# Mutating a minibinder against an RsbRD N-terminal domain protein

Our target is the RsbT co-antagonist protein RsbRD N-terminal domain-containing protein from Desulfonatronum.

Target sequence: MTNDIIELLKENRSMLVERWTEATLRTYPSESARFYSKEKDQFLNPVGHAMGKGLSEIFDAMLAGLDVQQIRPMLDSMVRIRAVQGFAPSNSLAFLLFIKKIIRDELGAEIQSKGLEKQLAAFEERVDGVLLVAFDVYAQCRQTLSDIKNSEFINRHTQLLKRANLMSEETRLS

Starting minibinder: SKKALLDIHVDNLTTSIVLIEASDDKDLFEKFAKQIEKYIKGIEALSDDYPALIQYAEDFVKEVRAR

Predicted starting complex, target first:
Amino acid sequence: MTNDIIELLKENRSMLVERWTEATLRTYPSESARFYSKEKDQFLNPVGHAMGKGLSEIFDAMLAGLDVQQIRPMLDSMVRIRAVQGFAPSNSLAFLLFIKKIIRDELGAEIQSKGLEKQLAAFEERVDGVLLVAFDVYAQCRQTLSDIKNSEFINRHTQLLKRANLMSEETRLS
Amino acid sequence: SKKALLDIHVDNLTTSIVLIEASDDKDLFEKFAKQIEKYIKGIEALSDDYPALIQYAEDFVKEVRAR
């Protein structure tokens, strides 16, 4: 018998994480989403593996009441994967919010009948905290990628100027 | 489709790089490095649009194997 939101979520963990993972992978185009959902080998399908593992770890960390600093390493891989794929910030990170709707869709009637709405709202604040940390990770990753692209642009222009014989006489950098 | 296969190879390539950087488990490094090399070949067979990614991935594999 459970009159505690954390125990209710633990009892439904496998279903909730499965639904969360499925919803997350559906953000990819349908043929890609099918592959990422079906292939289980982490070396042949690192995208699907990383999302399933990462969402499972984050769900368990939220159930355990870990603070956002403890959760940050668990987010790191998933958020960096989304960032390098080039999605806008909202499209890259919205999947972290899917669990809120999933819990309410699957368990809403039981939560209401047991009077757990305030406890659920407190749990959902943890999801908000996870999203804020994920934005920090996302922003850092996008800054790094921007710096790499700028370096390649400068390097490409330097090679062109060398061929035009405009920089080789003026530039001797260590 | 050709586009979907290319997208999968590119995403799995970049994801493998992210996962190596996130891991301290050296036993995984060579397994991911071998897969990165297969993704490089697959991308080269499908497209000419990714020369910078391929060069980065080739350099990354060399660096990882030197760890």

Every structure and outcome here comes from computation, so the verdicts reflect predicted interfaces and not measured affinities.

## N12Y

We begin with N12Y, in the binder's first helix, and the predicted effect is strongly negative. Asn12 hydrogen-bonds to the backbone of target Leu44 and rests against Pro46. Tyrosine reaches target Tyr36, Asn45, Pro46 and Val47, bonding to Asn45, but the pose shifts. Binder Phe32 picks up target Gln42, while binder Leu19 leaves target Ala50 and binder Tyr39 loses its bond to target Leu44. The ring probably fits only by displacing the binder.

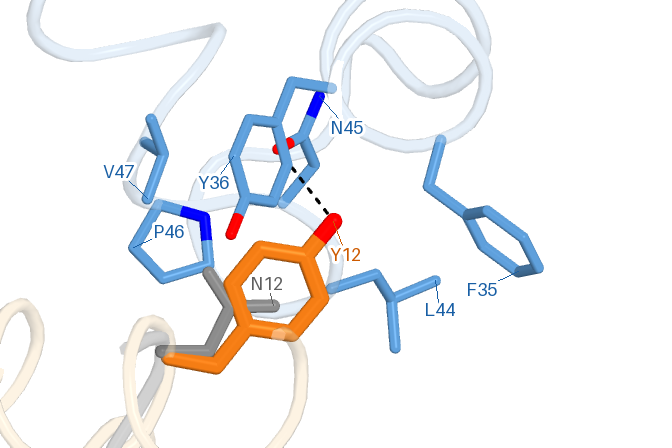
N12Y with the old binder laid onto the new pose, showing the old side chain in gray, the new one in orange, and target residues including Tyr36, Asn45 and Pro46 in blue. Here and below, any dashes link polar atoms that lie close in one sampled model; only those that persist from model to model count as bonds in the text.

## D11P

Next door, D11P has a large negative predicted effect. Binder Asp11 hydrogen-bonds to target Tyr36 and lies against Gln85; with proline, the complex cannot be modelled reliably. Proline cannot make that side-chain bond and lacks the backbone NH a helix relies on, so it may disturb both contact and fold.

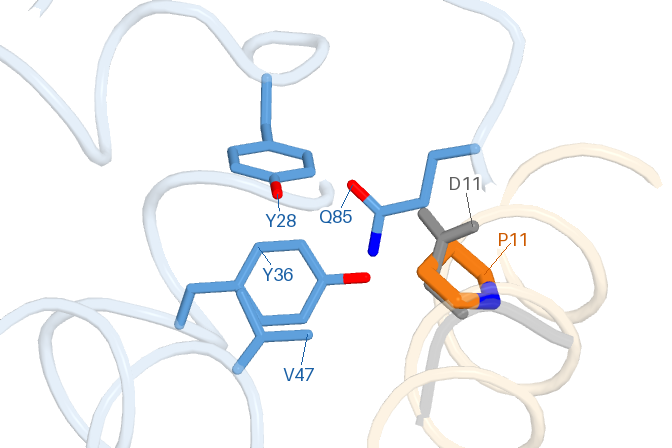
D11P beside target Tyr28, Tyr36, Val47 and Gln85.

## D11E

What about D11E? Its predicted effect is strongly negative too. Glutamate retains the contacts with target Tyr36 and Gln85 and adds Tyr28, while binder Leu19 loses target Ala50. The charge is unchanged, so the extra length may be awkward here, though the contacts hardly explain so large a drop.

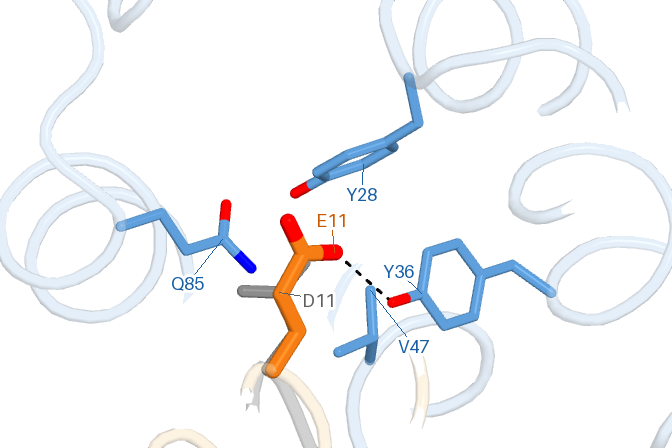
D11E among target Tyr28, Tyr36, Val47 and Gln85.

## I8V

For I8V, one helical turn earlier, the prediction is sharply negative. Binder Ile8 nestles against target Ser32, Phe35 and Tyr36. Valine touches the same residues, but the pose moves. It is shorter by a carbon, and I would infer that this largely aromatic patch needs isoleucine's full reach.

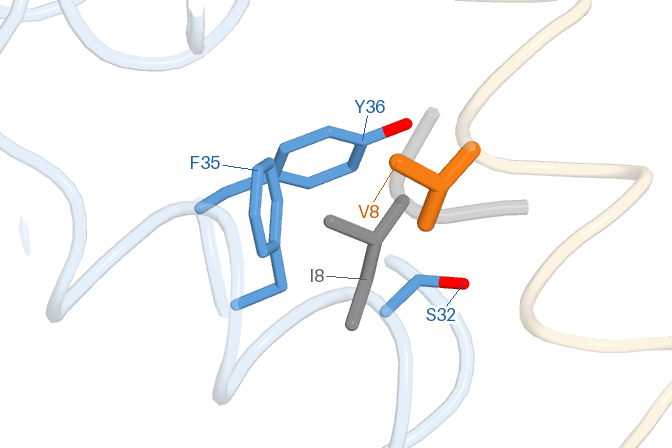
I8V against target Ser32, Phe35 and Tyr36.

## T15Y and L28F

Now we combine T15Y and L28F, with a strongly negative predicted effect. Binder Thr15 sits among target Pro46, Val47 and Ile81, and Leu28, in the binder's second helix, leans on target Phe43. The variant has no dependable placement. Crowding where a compact threonine used to sit is plausible, but we cannot separate the mutations.

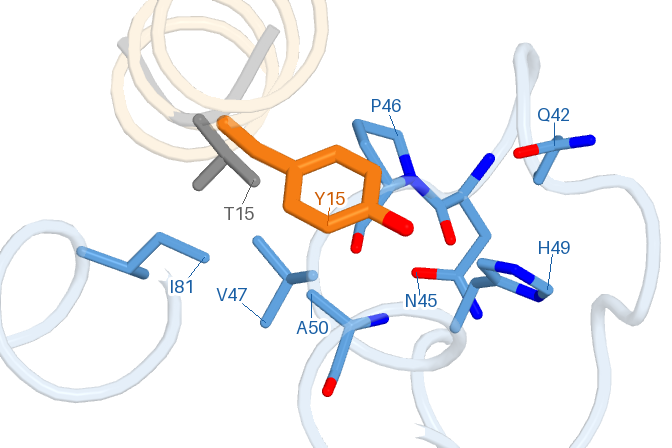
T15Y, with the variant laid onto the earlier pose, near target Pro46, Val47 and Ile81.

## D7N

The predicted effect of D7N is negative, plainly but not drastically. In the binder's first helix, aspartate and asparagine alike only graze target Tyr36. The mutation removes a negative charge at nearly constant size, and the contacts do not tell us why that costs anything.

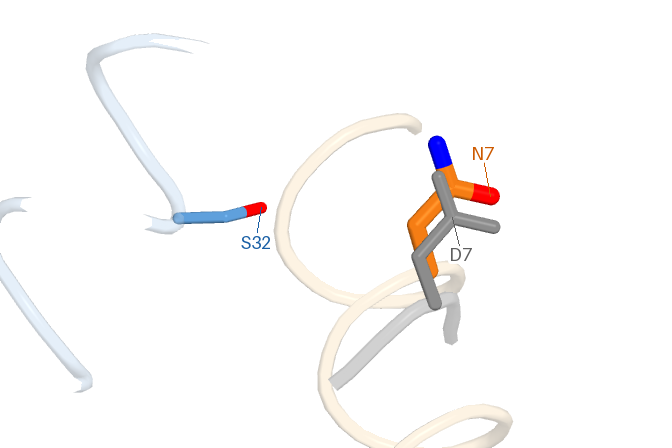
D7N near target Ser32.

## S1N and D7T

Pairing S1N with D7T gives a large negative effect in the prediction. Ser1, at the binder's tip, hydrogen-bonds to target Glu31 through both backbone and side chain. Neither new residue keeps a lasting hold on the target, and binder Ile8 loses target Tyr36. This end of the helix seems to loosen, and either mutation could contribute.

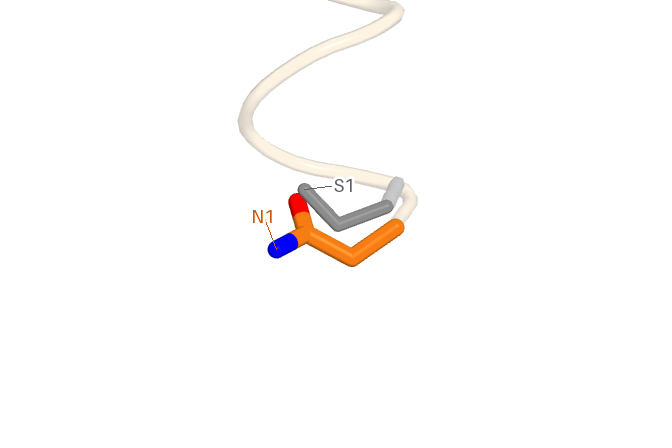
S1N with the old binder laid onto the new pose, and no target residue close enough to draw.

## V18P

With V18P, the predicted effect is heavily negative. Binder Val18 offers a small hydrophobic surface to Arg80 and Ile81 on a target helix. With proline there is no convincing model of the complex, most likely because it distorts the first helix, which supplies so much of the interface.

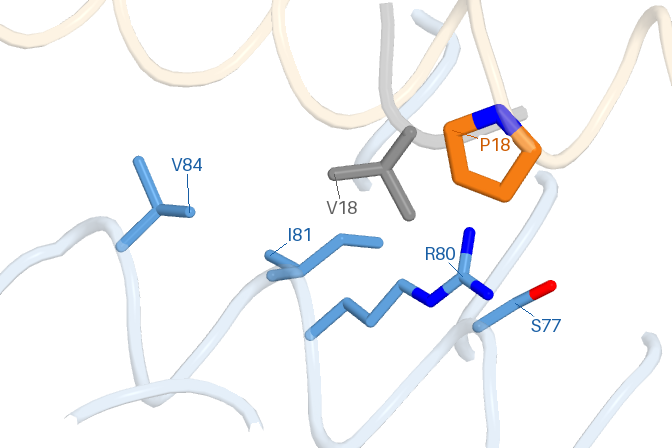
V18P beside target Ser77, Arg80, Ile81 and Val84.

## D11Y and K26D

Take D11Y together with K26D: the predicted effect is strongly negative. Position 26, in the binder's second helix, makes no persistent target contact either way. Binder Tyr11 spreads across target Tyr28, Pro29, Tyr36 and Gln85, with a backbone bond to Gln85 in place of the old bond to Tyr36.

The pose shifts, and binder Asn12 now bonds to target Tyr36, while binder Thr14 and Thr15 bond to target Gln85. But binder Ile8 loses target Tyr36, and binder Tyr39 its bond to target Leu44. So new hydrogen bonds need not mean a better design. I suspect the bulky ring, although K26D may share the blame.

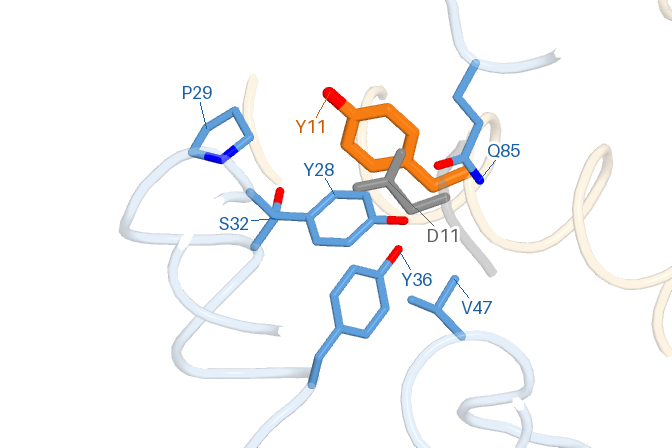
D11Y among target residues including Tyr28, Pro29, Tyr36 and Gln85.

## T15P

T15P comes out strongly negative in the prediction. Threonine's fit against target Pro46, Val47 and Ile81 gives way to a complex with no reliable arrangement. Proline is compact, so the likelier trouble is a disturbed helix in the middle of the binding face.

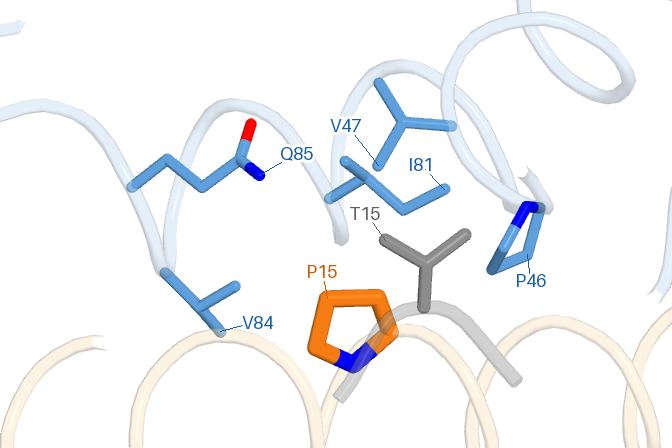
T15P near target Pro46, Val47, Ile81, Val84 and Gln85.

## S16N

Move along to S16N, and we find a large negative predicted effect. Binder Ser16 only brushes target Pro46, yet with asparagine the binder cannot be placed with confidence. There may be little room for a larger side chain, but such a faint contact leaves the cause uncertain.

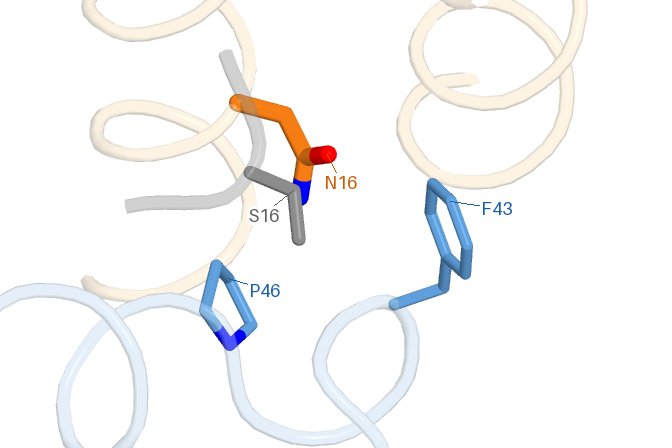
S16N beside target Phe43 and Pro46.

## L19K and L28Y

For L19K with L28Y, the predicted effect is severely negative. Binder Leu19 covers target Pro46 and Ala50, binder Leu28 meets target Phe43, and the variant yields no trustworthy complex. Putting a charge on a nonpolar patch could be costly. Then again, both variants with a ring at binder position 28 fare badly, and neither tests that ring alone.

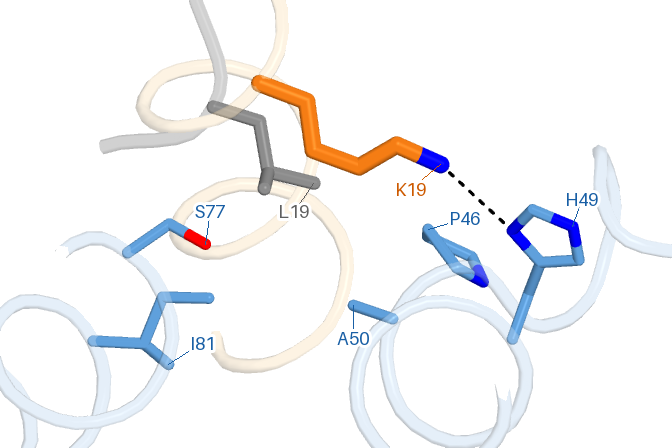
L19K near target Pro46, His49, Ala50, Ser77 and Ile81.

## D11N and F32Y

Combining D11N and F32Y has a clearly positive predicted effect, and this variant replaces the starting design as the running best. Binder Asn11 keeps aspartate's bond to target Tyr36 and its contact with Gln85, at a similar size and without the charge. In the second helix, binder Tyr32 stays against target Phe43, and its added hydroxyl allows a hydrogen bond to Gln42. Either change could help, and we carry both forward.

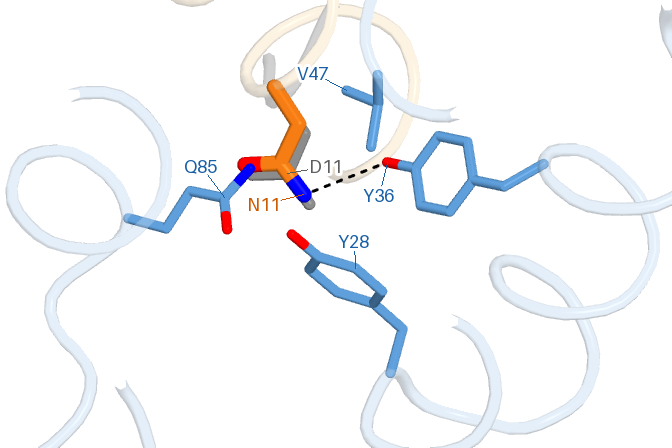
D11N beside target Tyr28, Tyr36, Val47 and Gln85.

## Y39F

On that background we make Y39F, and the predicted effect is plainly positive, giving a new running best. Tyr39, in the binder's second helix, hydrogen-bonds to the backbone of target Phe43 and Leu44. Phenylalanine gives up those bonds and settles against target Leu44 and Pro46, while binder Asn12 gains a bond to the backbone of target Val47. My reading is that a nonpolar ring suits these hydrophobic side chains and lets the neighboring asparagine engage more fully.

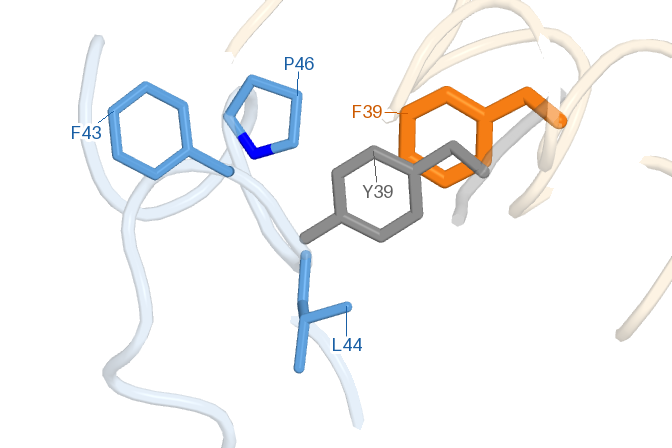
Y39F against target Phe43, Leu44 and Pro46.

## H9N and Y32H

Adding H9N and Y32H is essentially neutral in the prediction, so the running best stands. Binder position 9 has no stable target contact before or after. Binder His32 keeps the contact with target Phe43 but drops the bond to Gln42, and the pose shifts without an evident penalty.

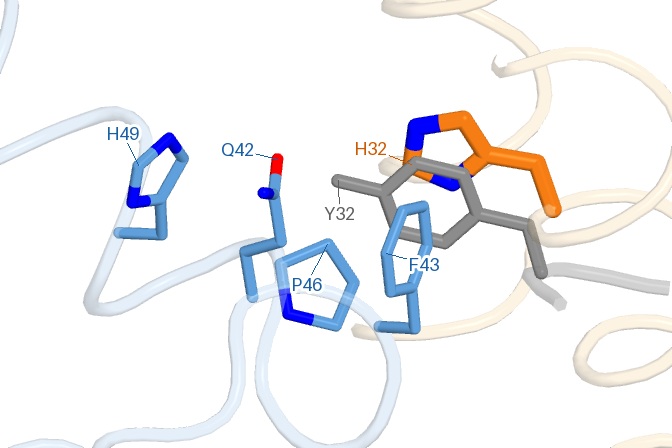
Y32H, from the paired variant, near target Gln42, Phe43, Pro46 and His49.

## Y32H

Y32H alone also has a neutral predicted effect, and we keep tyrosine. Histidine again presents a ring to target Phe43 without bonding to Gln42. That suggests the bond is dispensable here, and it cautions us against crediting it for the earlier gain from D11N with F32Y.

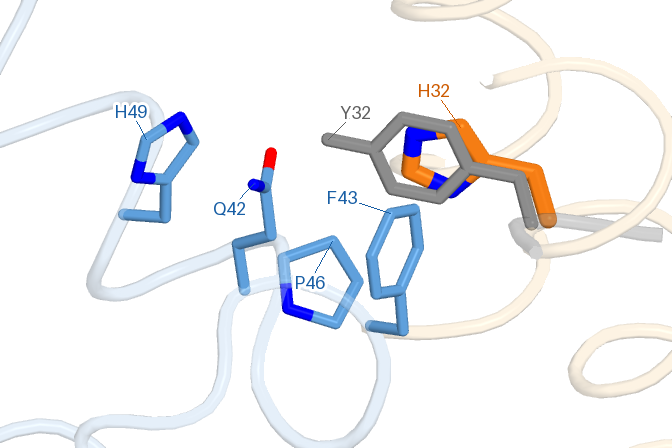
Y32H as a single mutation beside target Gln42, Phe43, Pro46 and His49.

## The overall best

Our best design carries D11N, F32Y and Y39F. Its interface is confidently modelled, and the combined predicted effect relative to the start is strongly positive.

Final sequence: SKKALLDIHVNNLTTSIVLIEASDDKDLFEKYAKQIEKFIKGIEALSDDYPALIQYAEDFVKEVRAR

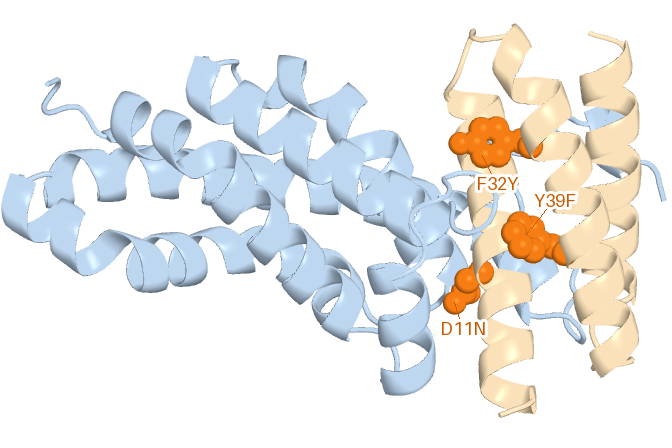
The whole final complex, with the target in pale blue, the binder in pale orange and the side chains that differ from the start as orange spheres.

## What this target wants from a binder

The predictions favor an unbroken first helix with closely fitted side chains. At its beginning, binder Ser1 and Ala4 meet target Glu31, and isoleucine is preferred over valine at position 8, against target Ser32, Phe35 and Tyr36. Short polar residues suit binder positions 11 and 12: Asn11 bonds to target Tyr36, and Asn12 to the backbone of target Leu44 and Val47.

Further along, the best model uses compact or hydrophobic side chains. Binder Thr14 meets target Val84, and binder Thr15 sits among target Pro46, Val47 and Ile81. Binder Val18 rests on target Ser77, Arg80 and Ile81, and binder Leu19 covers target Pro46 and Ala50.

The second helix gathers binder Leu28, Lys31, Tyr32 and Gln35 around target Phe43. At binder position 32, tyrosine and histidine serve about equally, while at 39 the predictions favor nonpolar phenylalanine against target Leu44 and Pro46. From the third helix, binder Tyr56 touches target Leu161, a contact no variant probes.

The predictions disfavor proline within the first helix, larger residues at binder positions 11, 12 and 16, and asparagine in place of Asp7. Paired mutations raise more tentative warnings about replacing binder Ser1, a charge at 19 and rings at 15 or 28. Above all, they favor preserving the existing fit over reaching for extra contacts with a bigger side chain.